# Substitutions in a helical minibinder against amicyanin, position by position

The target is amicyanin from *Rhizobium grahamii*.

Target sequence: MLMRHRWSIMVFVLALSAAPAQAQTITVTIEKMMFTPAEVTAGPGDTVEWVNKDIFAHTATVDGSFEVIIPPGKSASIEFKGSRSVDYYCRFHPNMKGRIATPGGDG

Starting binder sequence: SRKERRRIMRRLIAIMQRDLYREYKRLKQRLEEVGPDSEEGRRIKAKIRILERIVRALNRLQMRLMAEEAADQ

In silico complex, binder last:
Amino acid sequence: MLMRHRWSIMVFVLALSAAPAQAQTITVTIEKMMFTPAEVTAGPGDTVEWVNKDIFAHTATVDGSFEVIIPPGKSASIEFKGSRSVDYYCRFHPNMKGRIATPGGDG
Amino acid sequence: SRKERRRIMRRLIAIMQRDLYREYKRLKQRLEEVGPDSEEGRRIKAKIRILERIVRALNRLQMRLMAEEAADQ
Repeated sequence: MLMRHRWSIMVFVLALSAAPAQAQTITVTIEKMMFTPAEVTAGPGDTVEWVNKDIFAHTATVDGSFEVIIPPGKSASIEFKGSRSVDYYCRFHPNMKGRIATPGGDG
Repeated sequence: SRKERRRIMRRLIAIMQRDLYREYKRLKQRLEEVGPDSEEGRRIKAKIRILERIVRALNRLQMRLMAEEAADQ
């Protein structure tokens, strides 16, 4: 309740964004040509961050949705929109696969 | 076809990168064991520099294949 009232300008913008729970950063580590953990859970507004510990560039790709390039030794992130669980892969190494699951299942 | 050629090239690059990763780990572990200022350590550092150049070239090639795929869509 307080979030909706006390933040009329900023909270109305946030309330239009509808964030009653705190957004989280979910971290996926890339090492040994693998996404670890292979599956994470993220809701709308959460940030998913990939931390690339490999010496190779990687991507996190969902065709038709997003593509995040993660340079060697660097990190990159997206805001997860959260409408459905998604399977993603590395375009450079298609056998590298991961999944972002929604808390409410696929709906 | 161009799509099939790119798929084959990406697979070959991925195989090479897996082999390079194994060698990179082996060299880094050995360097830690012998010390970077030892005679063997200096030779290992030279090998690592060569390997890193190959890694950068493979990263560039992958980015080029990605750009070519985007241009064909």

Every structure described here, and every gain, loss or absence of change, is a computational estimate and not a laboratory measurement.

## Binder residue 66, by the target's Ile69 and Phe92

The first step was Met66Tyr, on the binder's second helix. In the starting design, which served as the first reference, Met66 lay against four target residues: Glu67, Ile69, Arg91 and Phe92. Compared with the reference, Met66Tyr was predicted to preserve affinity for the target, so Met66 stayed. Tyr66 kept all four neighbours and added a hydrogen bond to the target's Glu67. The contacts alone don't show why that extra bond brought no predicted benefit.

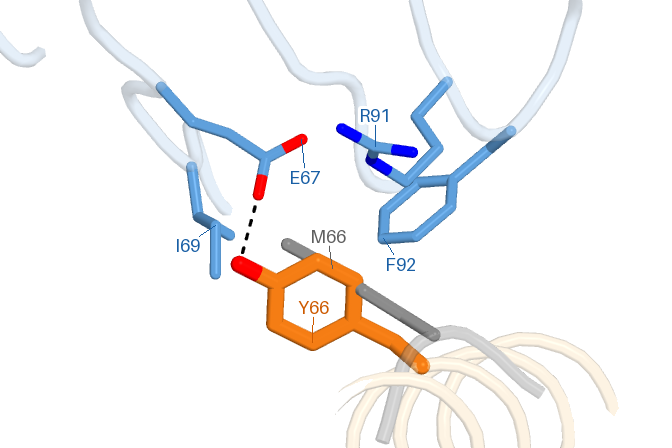
Met66Tyr in close-up, with the old side chain in gray, the new one in orange and the target's Glu67, Ile69, Arg91 and Phe92 in blue. In every panel, a dashed line is a polar contact in that particular model; the text follows the consensus of the predictions, so the two can differ.

## Binder residues 21 and 25, by the target's Lys32

The next step was Tyr21Phe, on the first helix. Tyr21 rested against the target's Lys32 and Phe56. With Tyr21Phe in place, predicted binding to the target appeared enhanced, and the substitution was carried into the reference. Phe21 held on to Lys32 and Phe56 and also reached the target's Met33. The likely reason is polarity: the ring stays, while the hydroxyl, which had no hydrogen bond to the target, is gone from a largely greasy spot.

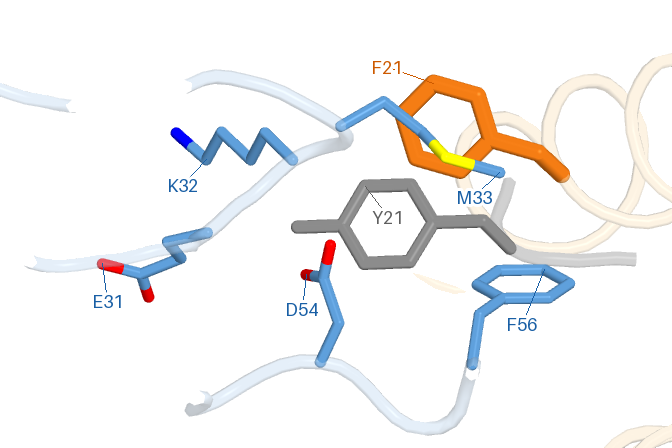
Tyr21Phe in close-up, with the target's Glu31, Lys32, Met33, Asp54 and Phe56.

One helical turn further along came Lys25Glu. Lys25 made no lasting contact with the target. For the modelled complex, Lys25Glu was a strongly affinity-enhancing change, and Glu25 joined Phe21 in the reference. The new side chain sat against the target's Lys32. Charge is the probable explanation: a negative group suits a neighbouring lysine, where the original positive one would have been repelled.

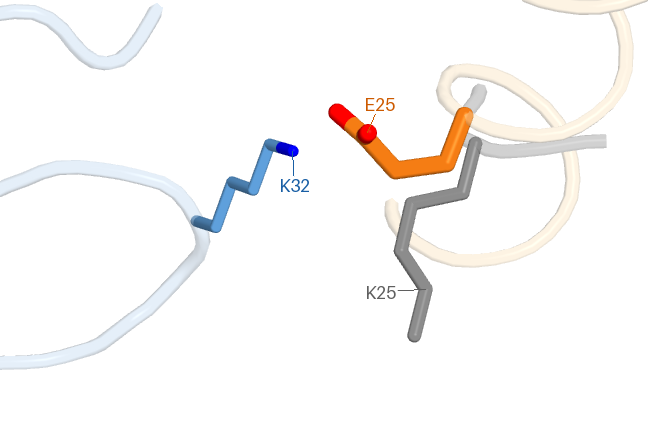
Lys25Glu in close-up, with the target's Lys32.

## Binder residues 62 and 63, by the target's Phe92

The fourth step, Gln62Val, returned to the second helix. In the reference, Gln62 lay against the target's Phe92. Judged against the reference, the Gln62Val variant's predicted hold on the target was much looser, so Gln62 was kept. Val62 still touched Phe92, but the surroundings shifted. Binder residues Arg10 and Ile13 moved onto Phe92 and Leu20 onto the target's Phe56, while Glu25 lost Lys32, Asn59 lost the target's Ala57 and Met63 lost Phe92. Valine is shorter than glutamine and has no polar end group, and either difference could matter.

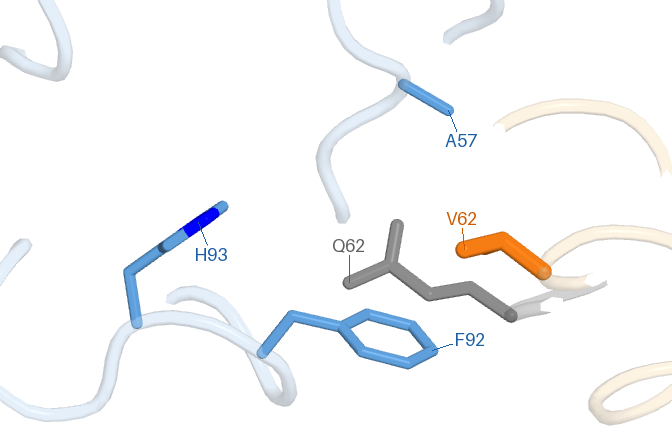
Gln62Val in close-up, with the target's Ala57, Phe92 and His93.

Gln62Met followed at the same position, again replacing a glutamine that lay on the target's Phe92. Compared with the reference, it was predicted to reduce affinity for the target sharply, and it was not adopted. Met62 also stayed on Phe92. Elsewhere, Phe21 lost the target's Met33, Glu25 lost Lys32, and Arg10 was no longer near the similarly charged Arg91 of the target. Methionine is about as long as glutamine, so length is unlikely to be the whole story. What valine and methionine both lack is the polar amide, which may be what this position needs.

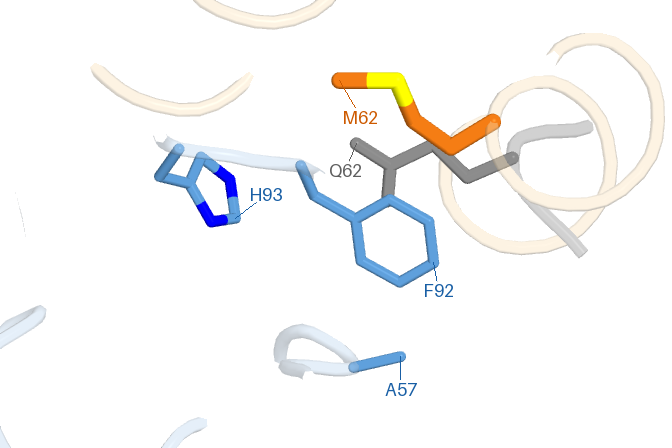
Gln62Met in close-up, with the target's Ala57, Phe92 and His93.

Next door, the substitution was Met63Ser. Met63 also rested on the target's Phe92. In the presence of Met63Ser, predicted binding appeared severely diminished, and the reference kept Met63. Ser63 had no lasting contact of its own, and the Glu25–Lys32 and Asn59–Ala57 contacts between binder and target disappeared too. A small polar side chain probably cannot replace the greasy reach of methionine here.

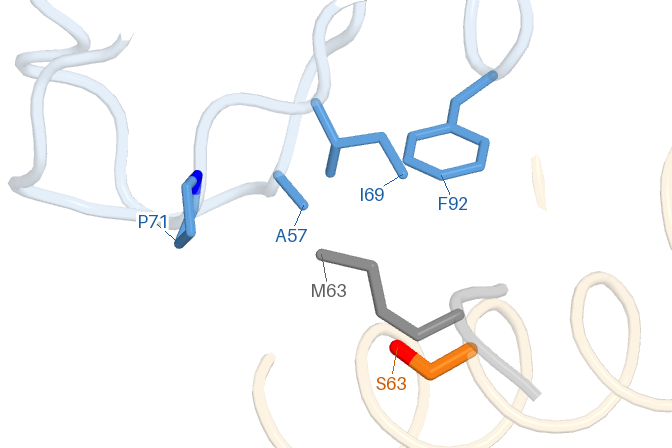
Met63Ser in close-up, with the target's Ala57, Ile69, Pro71 and Phe92.

## Binder residues 21 and 63 together

The seventh step combined two substitutions, Phe21Gln and Met63Val. Phe21 lay against the target's Lys32, Met33 and Phe56, and Met63 against its Phe92. For the modelled complex, the double variant was a strongly affinity-reducing change, and neither substitution was kept. Gln21 gained hydrogen bonds to the target's Asp54 and to the backbone of its Ile55, but Val63 touched nothing steadily. Binder Leu20 and Leu58 moved onto Phe56, and Glu25 came close to Asp54, a like charge. Asn59 lost its contact with Phe56 and its hydrogen bonds to the backbone of Ile55 and Ala57. Those losses may outweigh what Gln21 gained, though the pair can't be separated.

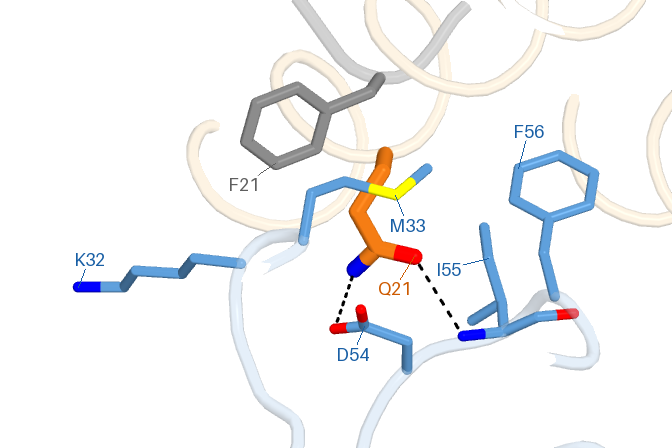
The Phe21Gln part of the double variant in close-up, with the target's Lys32, Met33, Asp54, Ile55 and Phe56.

## Binder residues 20 and 25 together

Another pair came next: Leu20Phe and Glu25Asn. Leu20 only grazed the target's Phe56, whereas Glu25 sat against Lys32. Judged against the reference, the double variant's predicted hold on the target was much looser, and both original residues stayed. Neither Phe20 nor Asn25 formed a lasting contact. Losing the negative charge beside the target's lysine is a plausible contributor, but the share due to Leu20Phe is unknown.

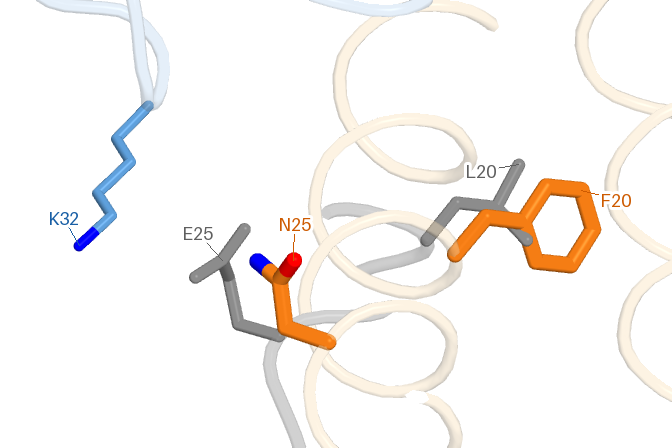
Leu20Phe and Glu25Asn in close-up, with the target's Lys32.

## Binder residue 52, at the edge near the target's Ile55

Glu52Asn changed a second-helix residue that made only slight contact with the target's Ile55. Compared with the reference, it was predicted to reduce affinity for the target by a large margin, so Glu52 remained. Asn52 grazed Ile55 just as lightly. Farther off, Glu25 lost Lys32, and Arg10 moved away from the target's Arg91. The local contacts don't explain so large a predicted drop.

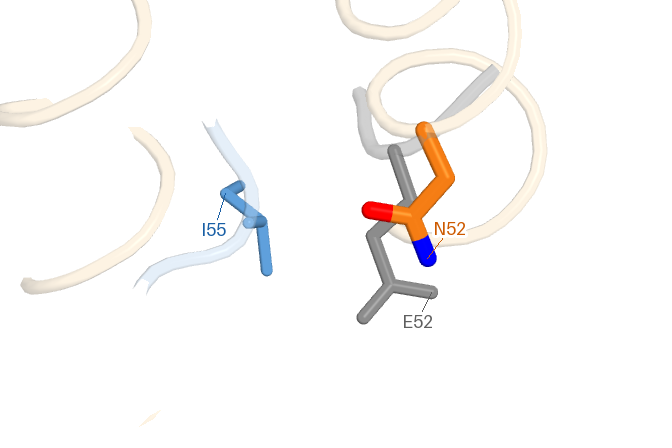
Glu52Asn in close-up, with the target's Ile55.

## The first helix along the target's Phe56

The tenth step was Phe21Ile, replacing the side chain that touched the target's Lys32, Met33 and Phe56. In the presence of Phe21Ile, predicted binding to the target appeared diminished, and Phe21 was retained. Ile21 met Met33, Ile55 and Phe56 but not Lys32. Binder Gln17 gained Met33, and Leu20 and Leu58 gained Phe56, while Glu25 lost Lys32, Asn59 lost Ala57 and Arg10 left the vicinity of Arg91. Isoleucine is greasy but has no ring, so the flat aromatic surface probably counts for something here.

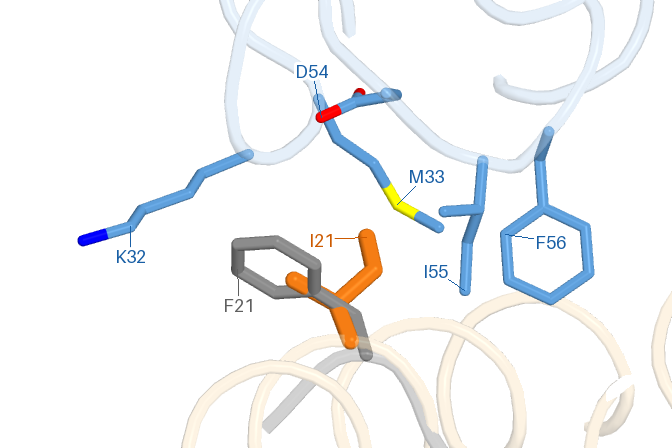
Phe21Ile in close-up, the old binder laid onto the new pose, with the target's Lys32, Met33, Asp54, Ile55 and Phe56.

One turn earlier on the same helix came Gln17Leu. Gln17 lay on the target's Phe56 and hydrogen-bonded to His93. For the modelled complex, Gln17Leu was a strongly affinity-reducing change, and it was not carried forward. Leu17 stayed on Phe56 but lost the bond to His93, which a purely greasy side chain cannot make. That loss is the likeliest cause.

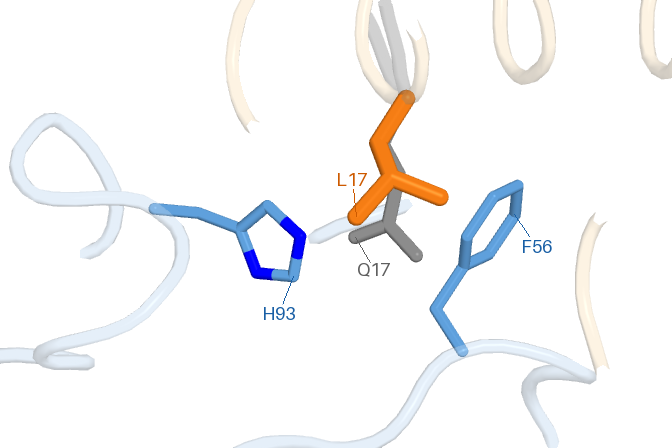
Gln17Leu in close-up, with the target's Phe56 and His93.

Glu25Arg then put a positive charge where Glu25 had rested against the target's Lys32. Judged against the reference, the variant's predicted hold on the target was much looser, and Glu25 stayed. Arg25 found no lasting contact. Repulsion between like charges is the simple inference, in keeping with the earlier Lys25Glu step.

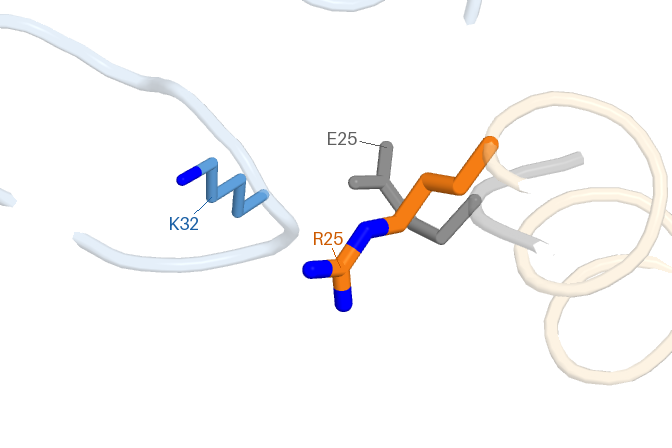
Glu25Arg in close-up, with the target's Lys32.

Gln17Asp went back to the residue on the target's Phe56 and His93. Compared with the reference, it was predicted to reduce affinity for the target, and Gln17 was kept. Asp17 still touched Phe56, lay against His93 and hydrogen-bonded to it, while binder Leu20 gained Phe56. So keeping that hydrogen bond was not enough. Aspartate is shorter than glutamine and charged, and one or both may count against it.

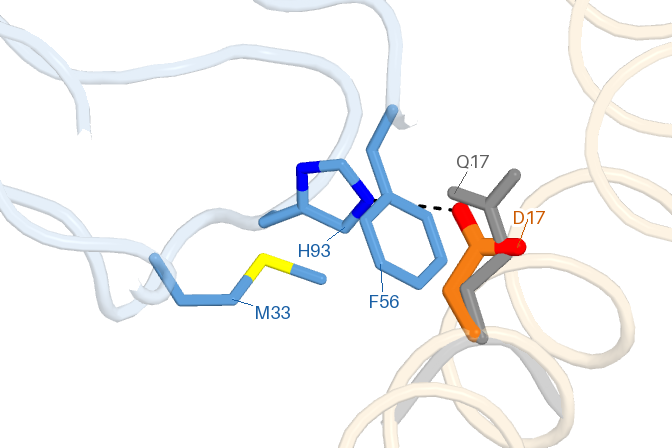
Gln17Asp in close-up, with the target's Met33, Phe56 and His93.

## Binder residues 17 and 63 together

The next step joined Gln17Val and Met63Arg. Gln17 had its contact with the target's Phe56 and its hydrogen bond to His93, and Met63 lay on Phe92. In the presence of both substitutions, predicted binding appeared severely diminished, and the reference was unchanged. Neither new side chain could be placed reliably in the model, so there are no contacts to interpret. Valine cannot supply the lost hydrogen bond, but the two effects can't be told apart.

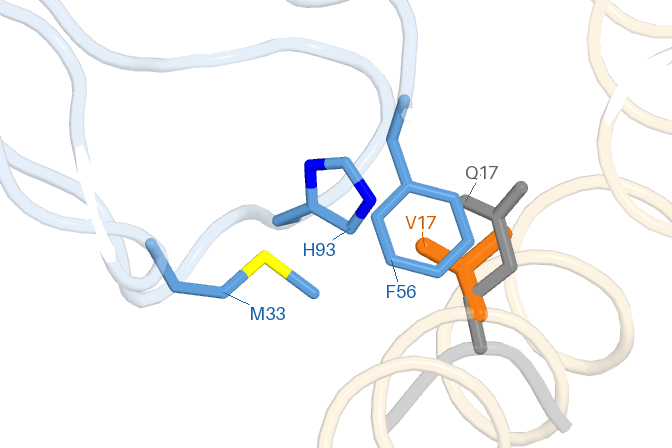
The Gln17Val part of the double variant in close-up, with the target's Met33, Phe56 and His93.

## Binder residue 59, by the target's Ala57

Asn59Phe replaced a second-helix residue that touched the target's Phe56 and Ala57 and hydrogen-bonded to the backbone of Ile55 and Ala57. For the modelled complex, Asn59Phe was a strongly affinity-reducing change, and Asn59 stayed. Phe59 lay against the target's Ala57 and Pro71 but had no hydrogen bonds. Phe21 also lost Met33, Glu25 lost Lys32 and Arg10 left Arg91. Phenylalanine is bulkier and cannot replace the amide's hydrogen bonds, which probably explains much of the drop.

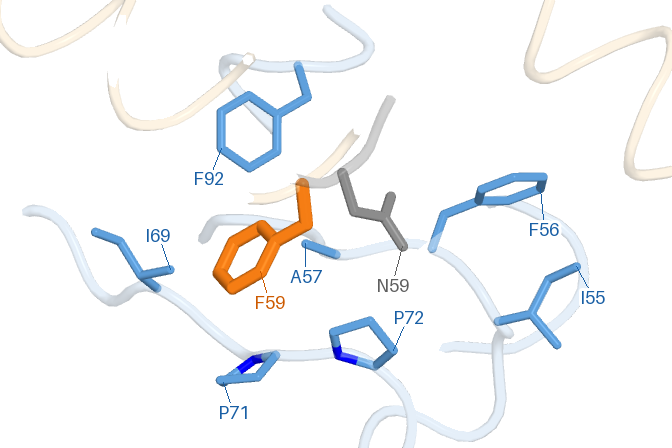
Asn59Phe in close-up, with the target's Ile55, Phe56, Ala57, Ile69, Pro71, Pro72 and Phe92.

## Binder residues 10 and 66 together

The sixteenth step paired Arg10Met with Met66Leu. Arg10 sat near the target's Arg91, a like charge, and Met66 touched Ile69, Arg91 and Phe92. Judged against the reference, the double variant's predicted hold on the target was firmer, and both substitutions were carried forward. Met10 now lay on Phe92. Leu66 kept Ile69 and Phe92 but not Arg91, and Met63 lost Phe92. Removing a positive charge from beside Arg91 may have helped, but nothing here isolates either substitution.

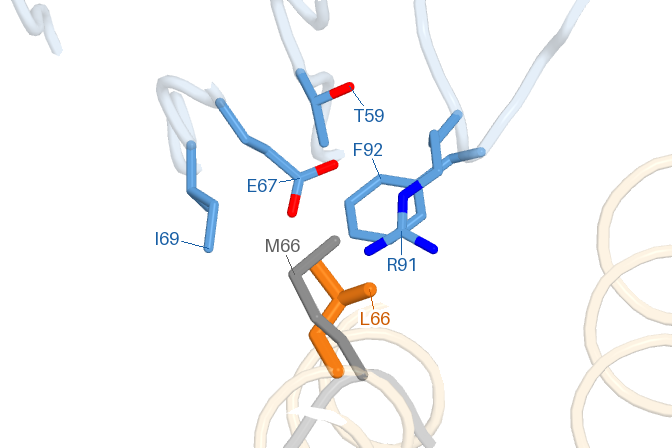
The Met66Leu part of the double variant in close-up, with the target's Thr59, Glu67, Ile69, Arg91 and Phe92.

## Binder residue 24, by the target's Ile55

Tyr24Thr replaced a first-helix tyrosine that rested on the target's Ile55. Compared with the reference, it was predicted to preserve affinity for the target, so Tyr24 stayed. Thr24 made no lasting contact. Binder Glu52 moved onto Ile55, which may have compensated, while Glu25 lost Lys32.

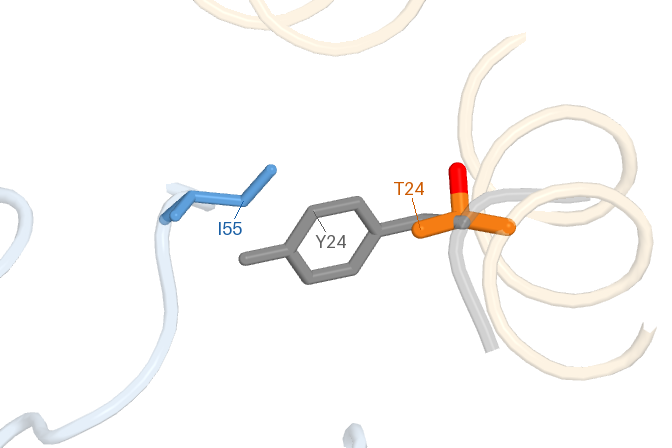
Tyr24Thr in close-up, with the target's Ile55.

## The final design

The best design overall was the reference left by the Arg10Met and Met66Leu step. It differs from the start by Arg10Met, Tyr21Phe, Lys25Glu and Met66Leu, and is predicted to bind far better than the starting design.

Final binder sequence: SRKERRRIMMRLIAIMQRDLFREYERLKQRLEEVGPDSEEGRRIKAKIRILERIVRALNRLQMRLLAEEAADQ

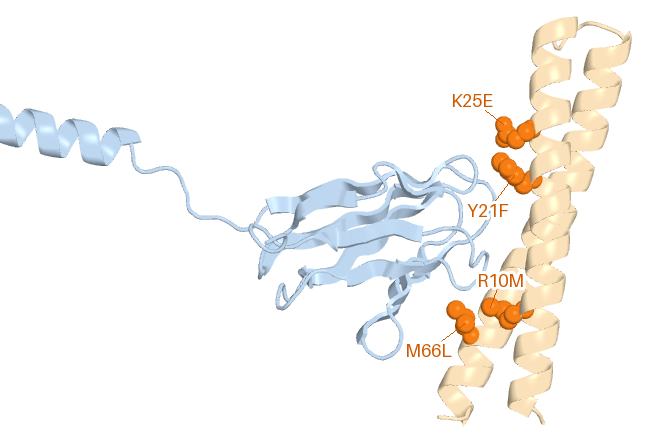
The whole final complex, target in pale blue and binder in pale orange, with the side chains that differ from the start shown as orange spheres.

## What this target wants from a binder

The predictions favor a flat aromatic at binder residue 21, against the target's Lys32, Met33 and Phe56; phenylalanine did better than tyrosine or isoleucine. They favor a negative charge at 25, beside Lys32, and count lysine and arginine against it. Yet the Glu25–Lys32 contact also vanished in the neutral Tyr24Thr step, so that contact alone doesn't decide the outcome.

Glutamine is favored at 17, by Phe56 and His93, and at 62, on Phe92. Greasy replacements lost ground at both, and so did aspartate at 17. Asparagine is favored at 59 for its hydrogen bonds to the target's backbone. At 63, methionine beat serine; valine and arginine there were tested only alongside other changes. Residue 66 tolerated tyrosine, and leucine there, like methionine at 10, is supported only as part of a pair.

Residue 24 looks forgiving, while 52 is sensitive for reasons the contacts don't reveal. Above all, the predictions advise against positive charge near Lys32, and against trading the polar side chains at 17, 59 and 62 for greasy ones.